A helical minibinder against an Imm51 family immunity protein

The surface covered by the binder was a patch of β-strands bordered by loops, on an Imm51 family immunity protein from Streptomycetaceae. The strands presented a mixture of hydrophobic and uncharged polar side chains, and the loops carried several acidic ones. All structures and binding outcomes described here were computed, not measured.

Target sequence: MSTQDLAPFLLQGIEFDPGHSLLLTEWSELMPVIEAAGPEGNGYTWEGVARLLVVRHLPDVADQLEHDSESGMFAVYSSYSSNREVLEALGALMRDLYRSPERLGVLLASVDPDFSDD

Starting binder sequence: MSLKELEERAKRVADRIVKYDPLDRALFMNLVRAAVRAFQEANGNPTEFSDEEADEIIATGTRLFLEEKARQQ

Co-folded model of the target and the binder:
Amino acid sequence: MSTQDLAPFLLQGIEFDPGHSLLLTEWSELMPVIEAAGPEGNGYTWEGVARLLVVRHLPDVADQLEHDSESGMFAVYSSYSSNREVLEALGALMRDLYRSPERLGVLLASVDPDFSDD
Amino acid sequence: MSLKELEERAKRVADRIVKYDPLDRALFMNLVRAAVRAFQEANGNPTEFSDEEADEIIATGTRLFLEEKARQQ
Repeated sequence: MSTQDLAPFLLQGIEFDPGHSLLLTEWSELMPVIEAAGPEGNGYTWEGVARLLVVRHLPDVADQLEHDSESGMFAVYSSYSSNREVLEALGALMRDLYRSPERLGVLLASVDPDFSDD
Repeated sequence: MSLKELEERAKRVADRIVKYDPLDRALFMNLVRAAVRAFQEANGNPTEFSDEEADEIIATGTRLFLEEKARQQ
């Protein structure tokens, strides 16, 4: 069965290990929207988006995800084999925002920096 | 050290070995995580690691990474 295309997000796995990562390394075309909304527009910005989407849509697995981003890369990992599908679902949500700059901008503008405890 | 601390050490190793390709750094980290899992399964699922254990685990992940890059040639 064909799954949704997650591009430009990459779902990376290793044959002998159940862990997977969801990755993004390029978003230069979105920088005007991101900067206008306030954030720096690095990999940690996308990590913030991912954390929000997990809380809203995938809360049951939030504690199973390890965020591993750097300035040039958004990265989230899970060691649980059942979470391949979760990472695909998260990737689809993030891809939709990537492909919908107005929605991304509205989301980023609505984020309160002080509510990181959520 | 905790798993988080081991991973931070591994990231510093990744920065020295895989300087310019974040996708290869992500692969490196996932191979270290696979090595952690193998170690945990063999040793009763510890949640903390000695310095020596962490170094051995990271060395295993490094070897796996170099083997994977060699297979890609």

The 73-residue binder laid its second helix across target residues I14, L23, M73 and Y77, with basic side chains reaching the target's D17, E66, D68 and E70. Its first and third helices made more limited contact. Each step below mutated the binder and compared the variant with the template, meaning the best design up to that point.

Step 1. N30L replaced an asparagine in the second helix that lay against target I14 and Y77 and hydrogen-bonded to target S21. By the model's reckoning, the variant was a stronger binder than the starting design, and it became the template. The leucine settled among target Q12, G13, H20 and Y77, suggesting that nonpolar packing here was worth more than the hydrogen bond it replaced.

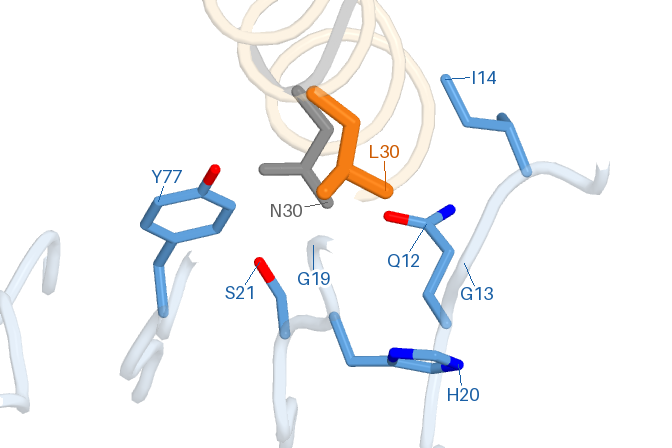
N30L, with the old side chain in gray, the new one in orange and target residues, including Q12, H20, S21 and Y77, in blue. These views use one predicted model apiece and draw its polar contacts as dashes; only those that persist from model to model count as bonds in the text.

Step 2. R37K exchanged one positive side chain for another farther along the second helix. The arginine had formed a salt bridge with target D17, rested on P18 and hydrogen-bonded to Y77. Binding was expected to be far weaker than the template's. The variant could not be placed reliably on the target, which suggested that charge alone did not substitute for arginine's reach and flat, hydrogen-bonding guanidinium group.

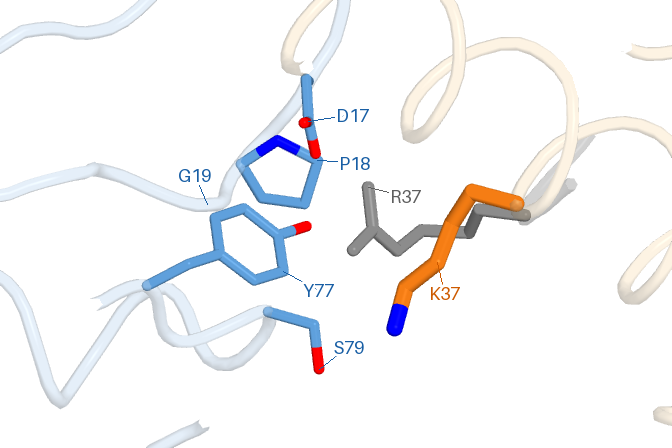
R37K beside target D17, P18, Y77 and S79.

Step 3. L27H put an imidazole ring in place of a second-helix leucine that only grazed target Q12 and I14. The computed verdict was essentially unchanged binding, and the template kept its leucine. Histidine brushed the same residues just as lightly, so there was probably little interaction to gain or lose in this exchange.

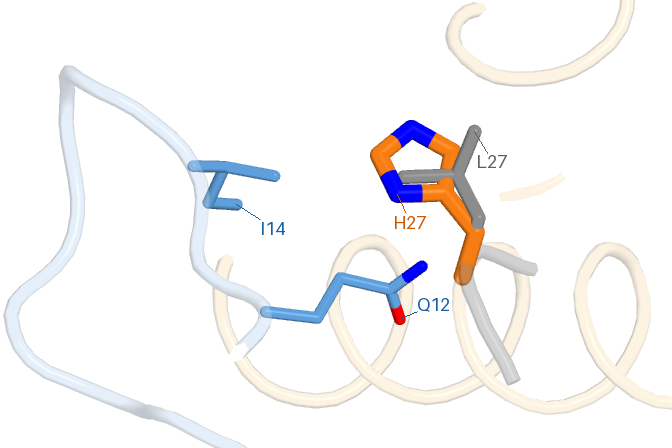
L27H beside target Q12 and I14.

Step 4. A26L enlarged a second-helix alanine that sat against the target's strand residues L23 and M73. The model rated the variant a far weaker binder than the template. No dependable bound arrangement emerged. The alanine's methyl group probably filled the available space, so that a leucine would have held the helix away from the strands.

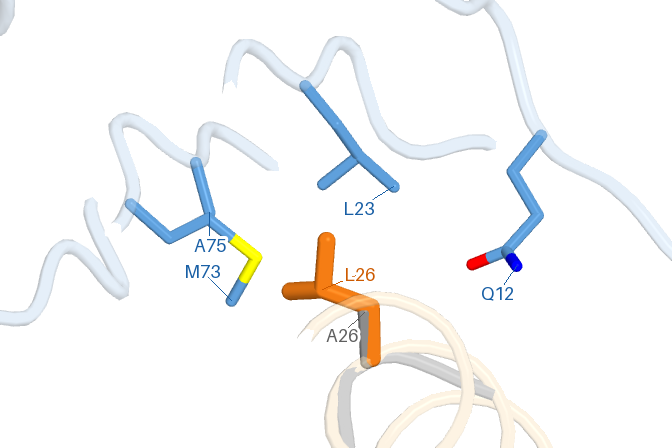
A26L laid onto the template's pose, with target Q12, L23, M73 and A75.

Step 5. R37Y substituted an aromatic ring for the arginine that engaged target D17, P18 and Y77. Expected binding fell far below the template's, and the variant's position on the target was left uncertain. Tyrosine is flat and can donate a hydrogen bond, but it has no positive charge to offer target D17, a likely part of the loss.

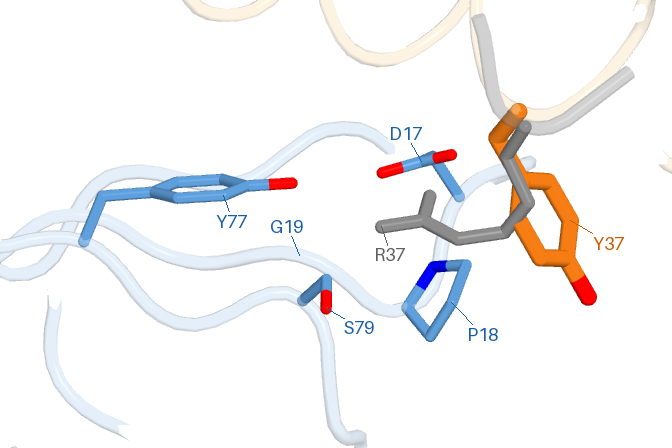
R37Y near target D17, P18, Y77 and S79.

Step 6. D24S/L30N changed a second-helix aspartate with no lasting target contact and restored asparagine where leucine had touched target Q12, G13, H20 and Y77. The predicted verdict was reduced binding, and neither mutation was kept. The asparagine again bonded to target S21 and touched Y77, while the serine made no persistent contact. Reversal of step 1 could account for the result, leaving the effect of D24S unknown.

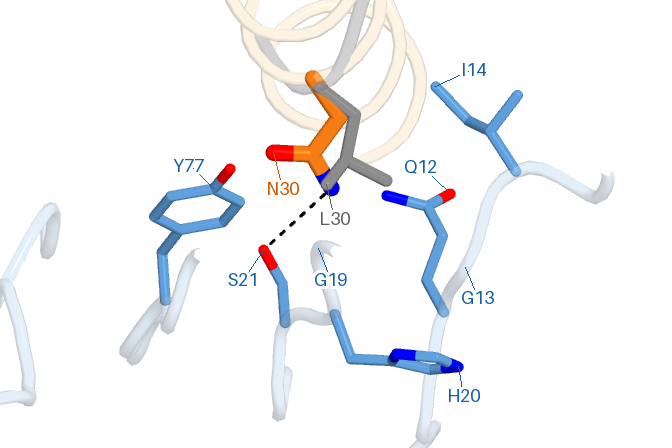
The L30N mutation of the pair, among target Q12, H20, S21 and Y77.

Step 7. R33N shortened and neutralized a second-helix arginine that paired with target D68 and lay along Y77. By the model's reckoning, this made a far weaker binder than the template. The calculation settled on no clear complex. Asparagine presumably lacked both the charge for the acidic loop and the length to cover the tyrosine ring.

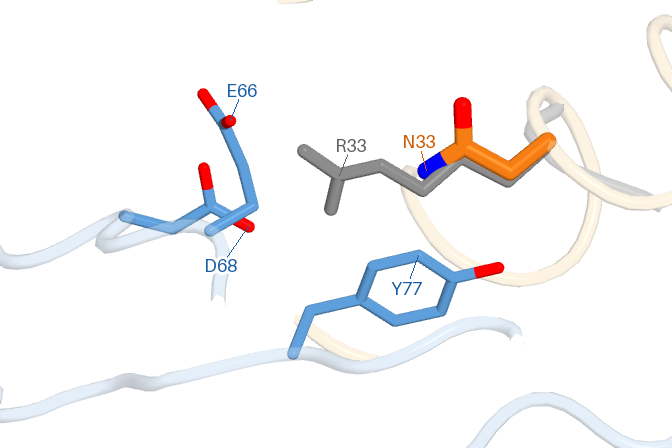
R33N superimposed on the template's pose, with target E66, D68 and Y77.

Step 8. R37V placed a short, branched side chain where arginine had reached target D17, P18 and Y77. Binding was expected to be much weaker than the template's, and no trustworthy placement was found. Valine can form neither a salt bridge nor a side-chain hydrogen bond, so the result was consistent with a need for a long, charged donor here.

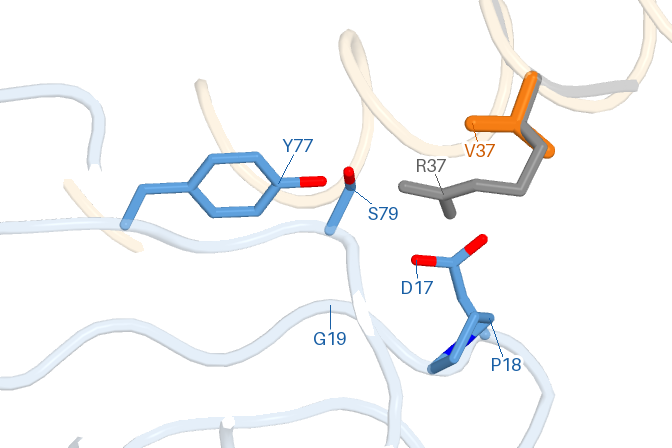
R37V laid onto the template's pose, with target D17, P18, Y77 and S79.

Step 9. A14R lengthened a first-helix alanine that had no regular contact with the target. The computed verdict was greatly improved binding, and the variant became the template, now carrying A14R/N30L. The arginine formed a salt bridge with target E70. Elsewhere, binder P22 gained contact with target T25, while binder L23 met target L10 and hydrogen-bonded through its backbone to target Q12. An added tether to the acidic loop may have seated the start of the second helix more closely.

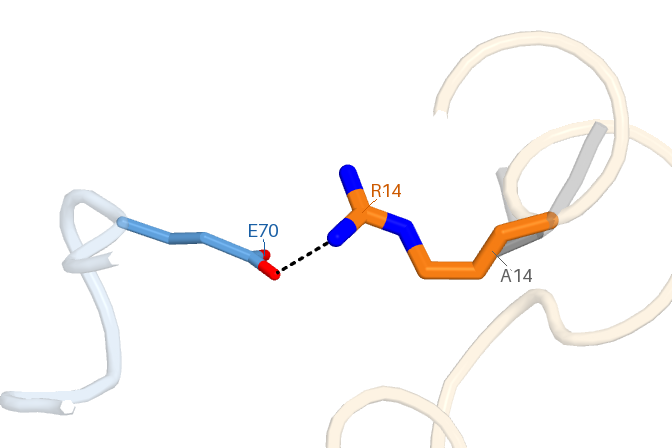
A14R beside target E70.

Step 10. R33V removed the arginine that, in the new template, formed salt bridges with target E66 and D68 and leaned on Y77. The model judged the variant a far weaker binder than the template and could not dock it with any certainty. A small hydrophobic residue served no better than the polar one in step 7, pointing to length and charge as the missing properties.

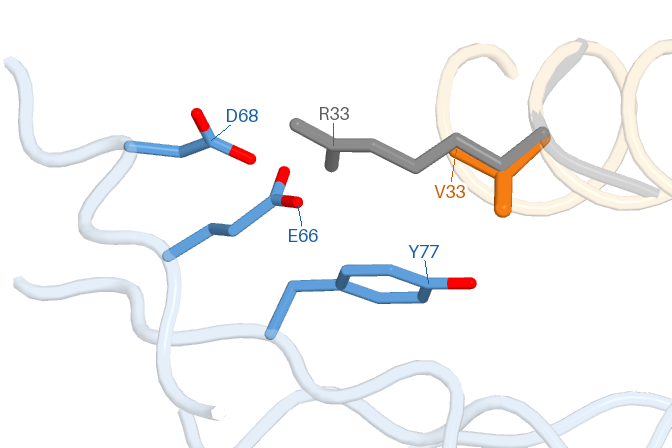
R33V overlaid on the template's pose, with target E66, D68 and Y77.

Step 11. L23V/R37F altered both ends of the second helix's binding face. Binder L23 had touched target L10 and bonded through its backbone to Q12, while binder R37 had engaged target D17, P18, Y77 and S79. Binding was expected to be far weaker than the template's. Valine preserved the leucine's contacts, whereas phenylalanine found no stable partner. Loss of the arginine was therefore the likelier cause, although the mutations were not tested separately.

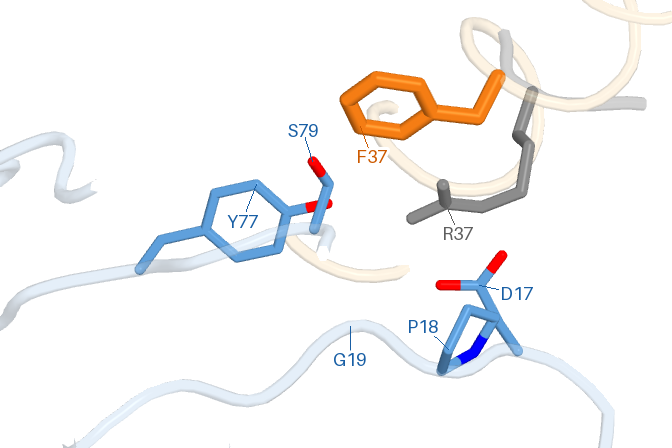
The R37F mutation of the pair, near target D17, P18, Y77 and S79.

Step 12. L27S/L30Q made two second-helix leucines polar. The first had skimmed target Q12 and I14, and the second had nestled among target Q12, G13, H20 and Y77. The predicted verdict was sharply reduced binding. Both new residues hydrogen-bonded to target Q12, and the glutamine also bonded to S21 and touched I14 and Y77. However, binder L23 lost its backbone bond to target Q12, and binder R37 its packing against target D17. The new hydrogen bonds may not have repaid the cost of stripping water from polar groups.

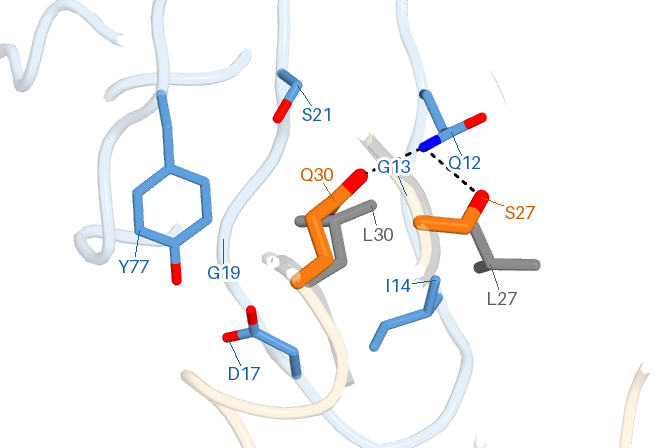
L27S/L30Q among target Q12, I14, S21 and Y77.

Step 13. R25G deleted a side chain early in the second helix that formed a salt bridge with target E70. By the model's reckoning, the variant was a weaker binder than the template. Glycine made no lasting contact, and binder R37 no longer packed against target D17. Binder R14 apparently did not make this arginine redundant at target E70, though glycine's flexibility may also have loosened the helix.

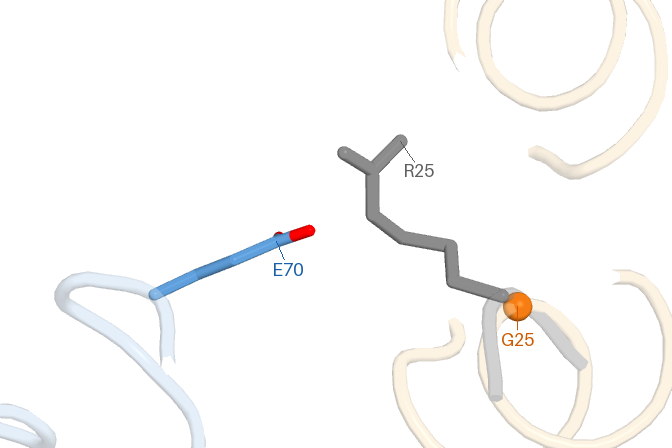
R25G beside target E70.

Step 14. R33W introduced a large aromatic side chain where arginine had bridged target E66 and D68 and covered Y77. Expected binding was far weaker than the template's, with no well-defined bound position. Bulk alone seemed insufficient: tryptophan could in principle pack against a tyrosine, but it could not balance the neighboring carboxylates.

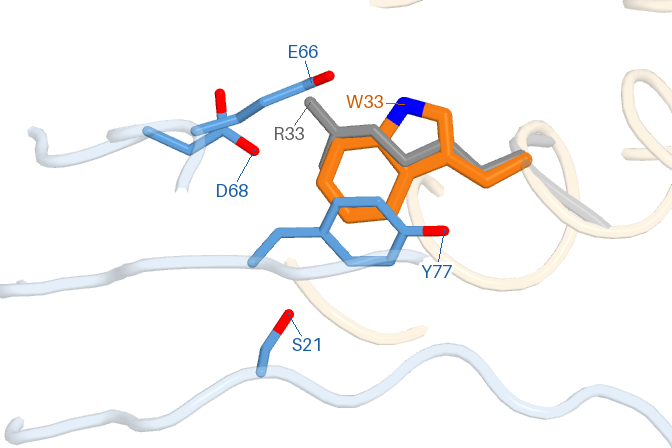
R33W laid onto the template's pose, with target S21, E66, D68 and Y77.

Step 15. P22Y/L31Y replaced a proline at the start of the second helix, which touched target T25 and M73, and a mid-helix leucine, which touched target I14 and F16. The computed verdict was improved binding, and both mutations entered the template. Binder Y22 lay against target E70, G72 and M73 and hydrogen-bonded to the G72 backbone, while binder Y31 kept the leucine's partners. Binder L3 and E7 now reached target Y80, and binder L27 closed onto target Q12, although binder R37 lost its bond to the backbone of target S79. The broader footprint probably helped, but neither tyrosine could be credited alone.

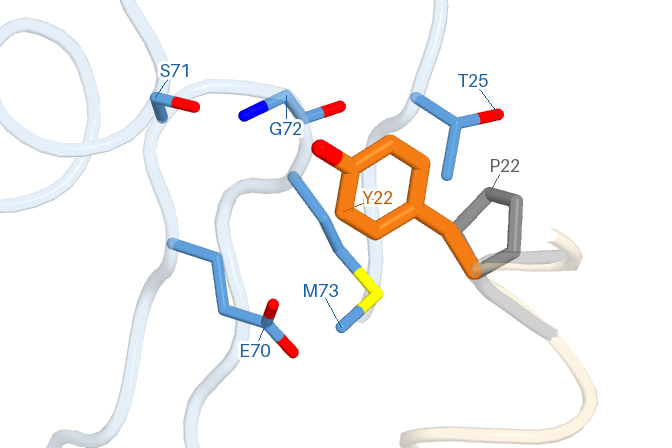
The P22Y mutation of the pair, among target T25, E70, G72 and M73.

Step 16. L27T put a small, β-branched polar residue in place of the leucine now resting on target Q12. The model rated the variant a far weaker binder than the template. Threonine hydrogen-bonded to target Q12 and binder A34 gained contact with target F16, but binder L23 lost its backbone bond to target Q12, and binder L3 and E7 left target Y80. As in step 12, a short hydroxyl-bearing side chain may have diverted that glutamine from the binder's backbone. The histidine tolerated in an earlier template had made no such competing bond.

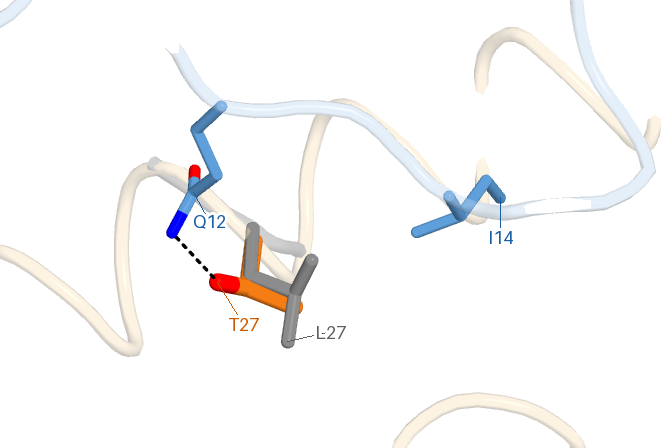
L27T beside target Q12 and I14.

Step 17. L30N, this time alone, replaced the leucine that contacted target Q12, G13, I14, H20, S21 and Y77. Binding was expected to be weaker than the template's. Asparagine recovered its hydrogen bond to target S21 but packed only against I14 and Y77. Binder L3 and E7 parted from target Y80, and binder L23 lost its backbone bond to target Q12. In agreement with step 1, leucine appeared to fill this site more completely.

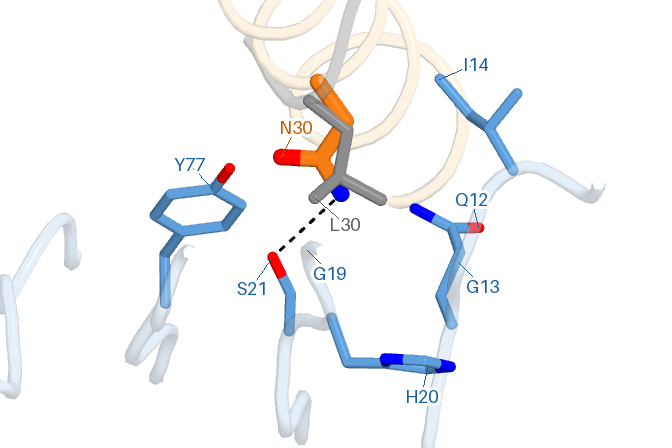
L30N among target Q12, I14, H20, S21 and Y77.

Step 18. R37K was repeated in the current template, where the arginine paired with target D17 and rested on P18. The predicted verdict was reduced binding, a milder loss than in step 2. Lysine kept the salt bridge and bonded to the backbone of target S79, but binder L3, E7 and R33 all lost contact with target Y80. The more extensive interface may have cushioned the substitution, although charge alone again seemed unable to reproduce arginine's fit.

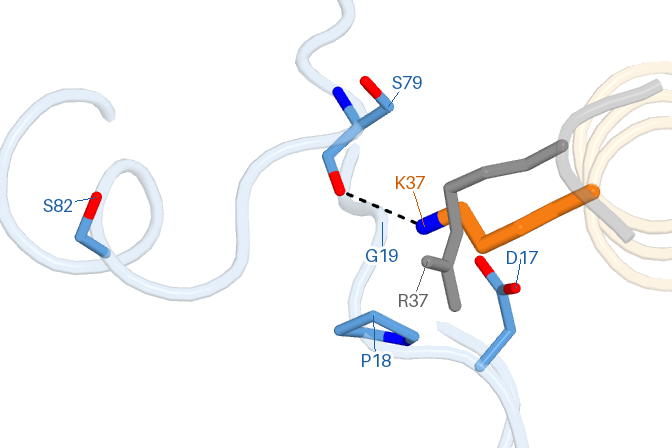
R37K near target D17, P18, S79 and S82.

Step 19. L23Y/R33Y introduced two tyrosines into the second helix. Binder L23 had touched target L10 and made the backbone bond to Q12, while binder R33 had paired with target D68 and lain against Y77, S79 and Y80. By the model's reckoning, the variant was a far weaker binder than the template, and no reliable complex was obtained. Earlier substitutions at binder position 33 suggested that losing the arginine was enough to explain this, so L23Y could not be judged.

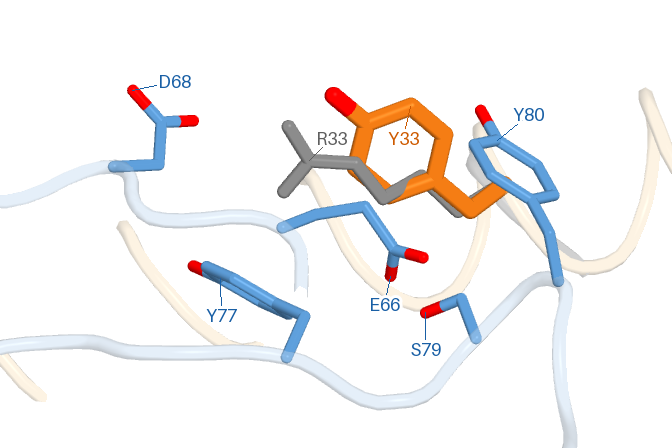
The R33Y mutation of the pair, laid onto the template's pose with target E66, D68, Y77 and Y80.

The best design was the template established in step 15. It carried A14R/P22Y/N30L/L31Y and was predicted to bind far better than the starting design, with a confidently modelled interface.

Final binder sequence: MSLKELEERAKRVRDRIVKYDYLDRALFMLYVRAAVRAFQEANGNPTEFSDEEADEIIATGTRLFLEEKARQQ

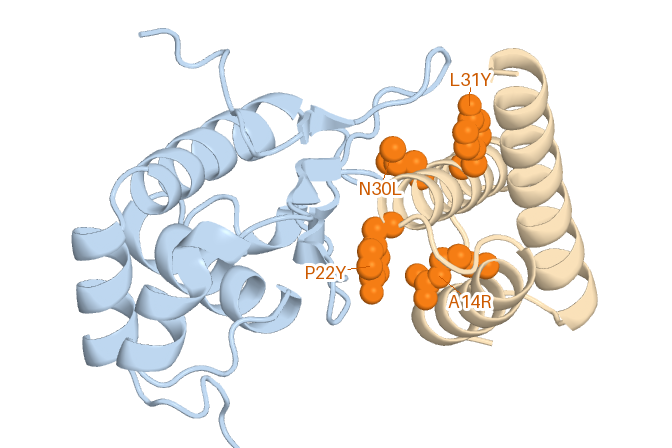
The final complex, with the target in pale blue, the binder in pale orange and the side chains of A14R/P22Y/N30L/L31Y as orange spheres.

Taken together, the predictions favored a helix with a closely fitted nonpolar center and arginines directed at the target's acidic loops. Binder R33, facing target D68 and Y77, and binder R37, facing target D17 and P18, appeared to anchor the interface, since every variant that replaced either had weaker predicted binding. Target E70 was best served by arginines at both binder positions 14 and 25. Over the strands, the model preferred a small alanine at position 26 and leucine at position 30. Leucine also suited position 27, where histidine was tolerated in an earlier template, and tyrosines at positions 22 and 31 were favored as a pair.

The predictions argued against bulk at binder position 26, glycine at 25, short hydroxyl-bearing side chains at 27 and polar amides at 30, even where these formed new hydrogen bonds. They also disfavored uncharged residues at 33 or 37, and at 37 even lysine fell short of arginine.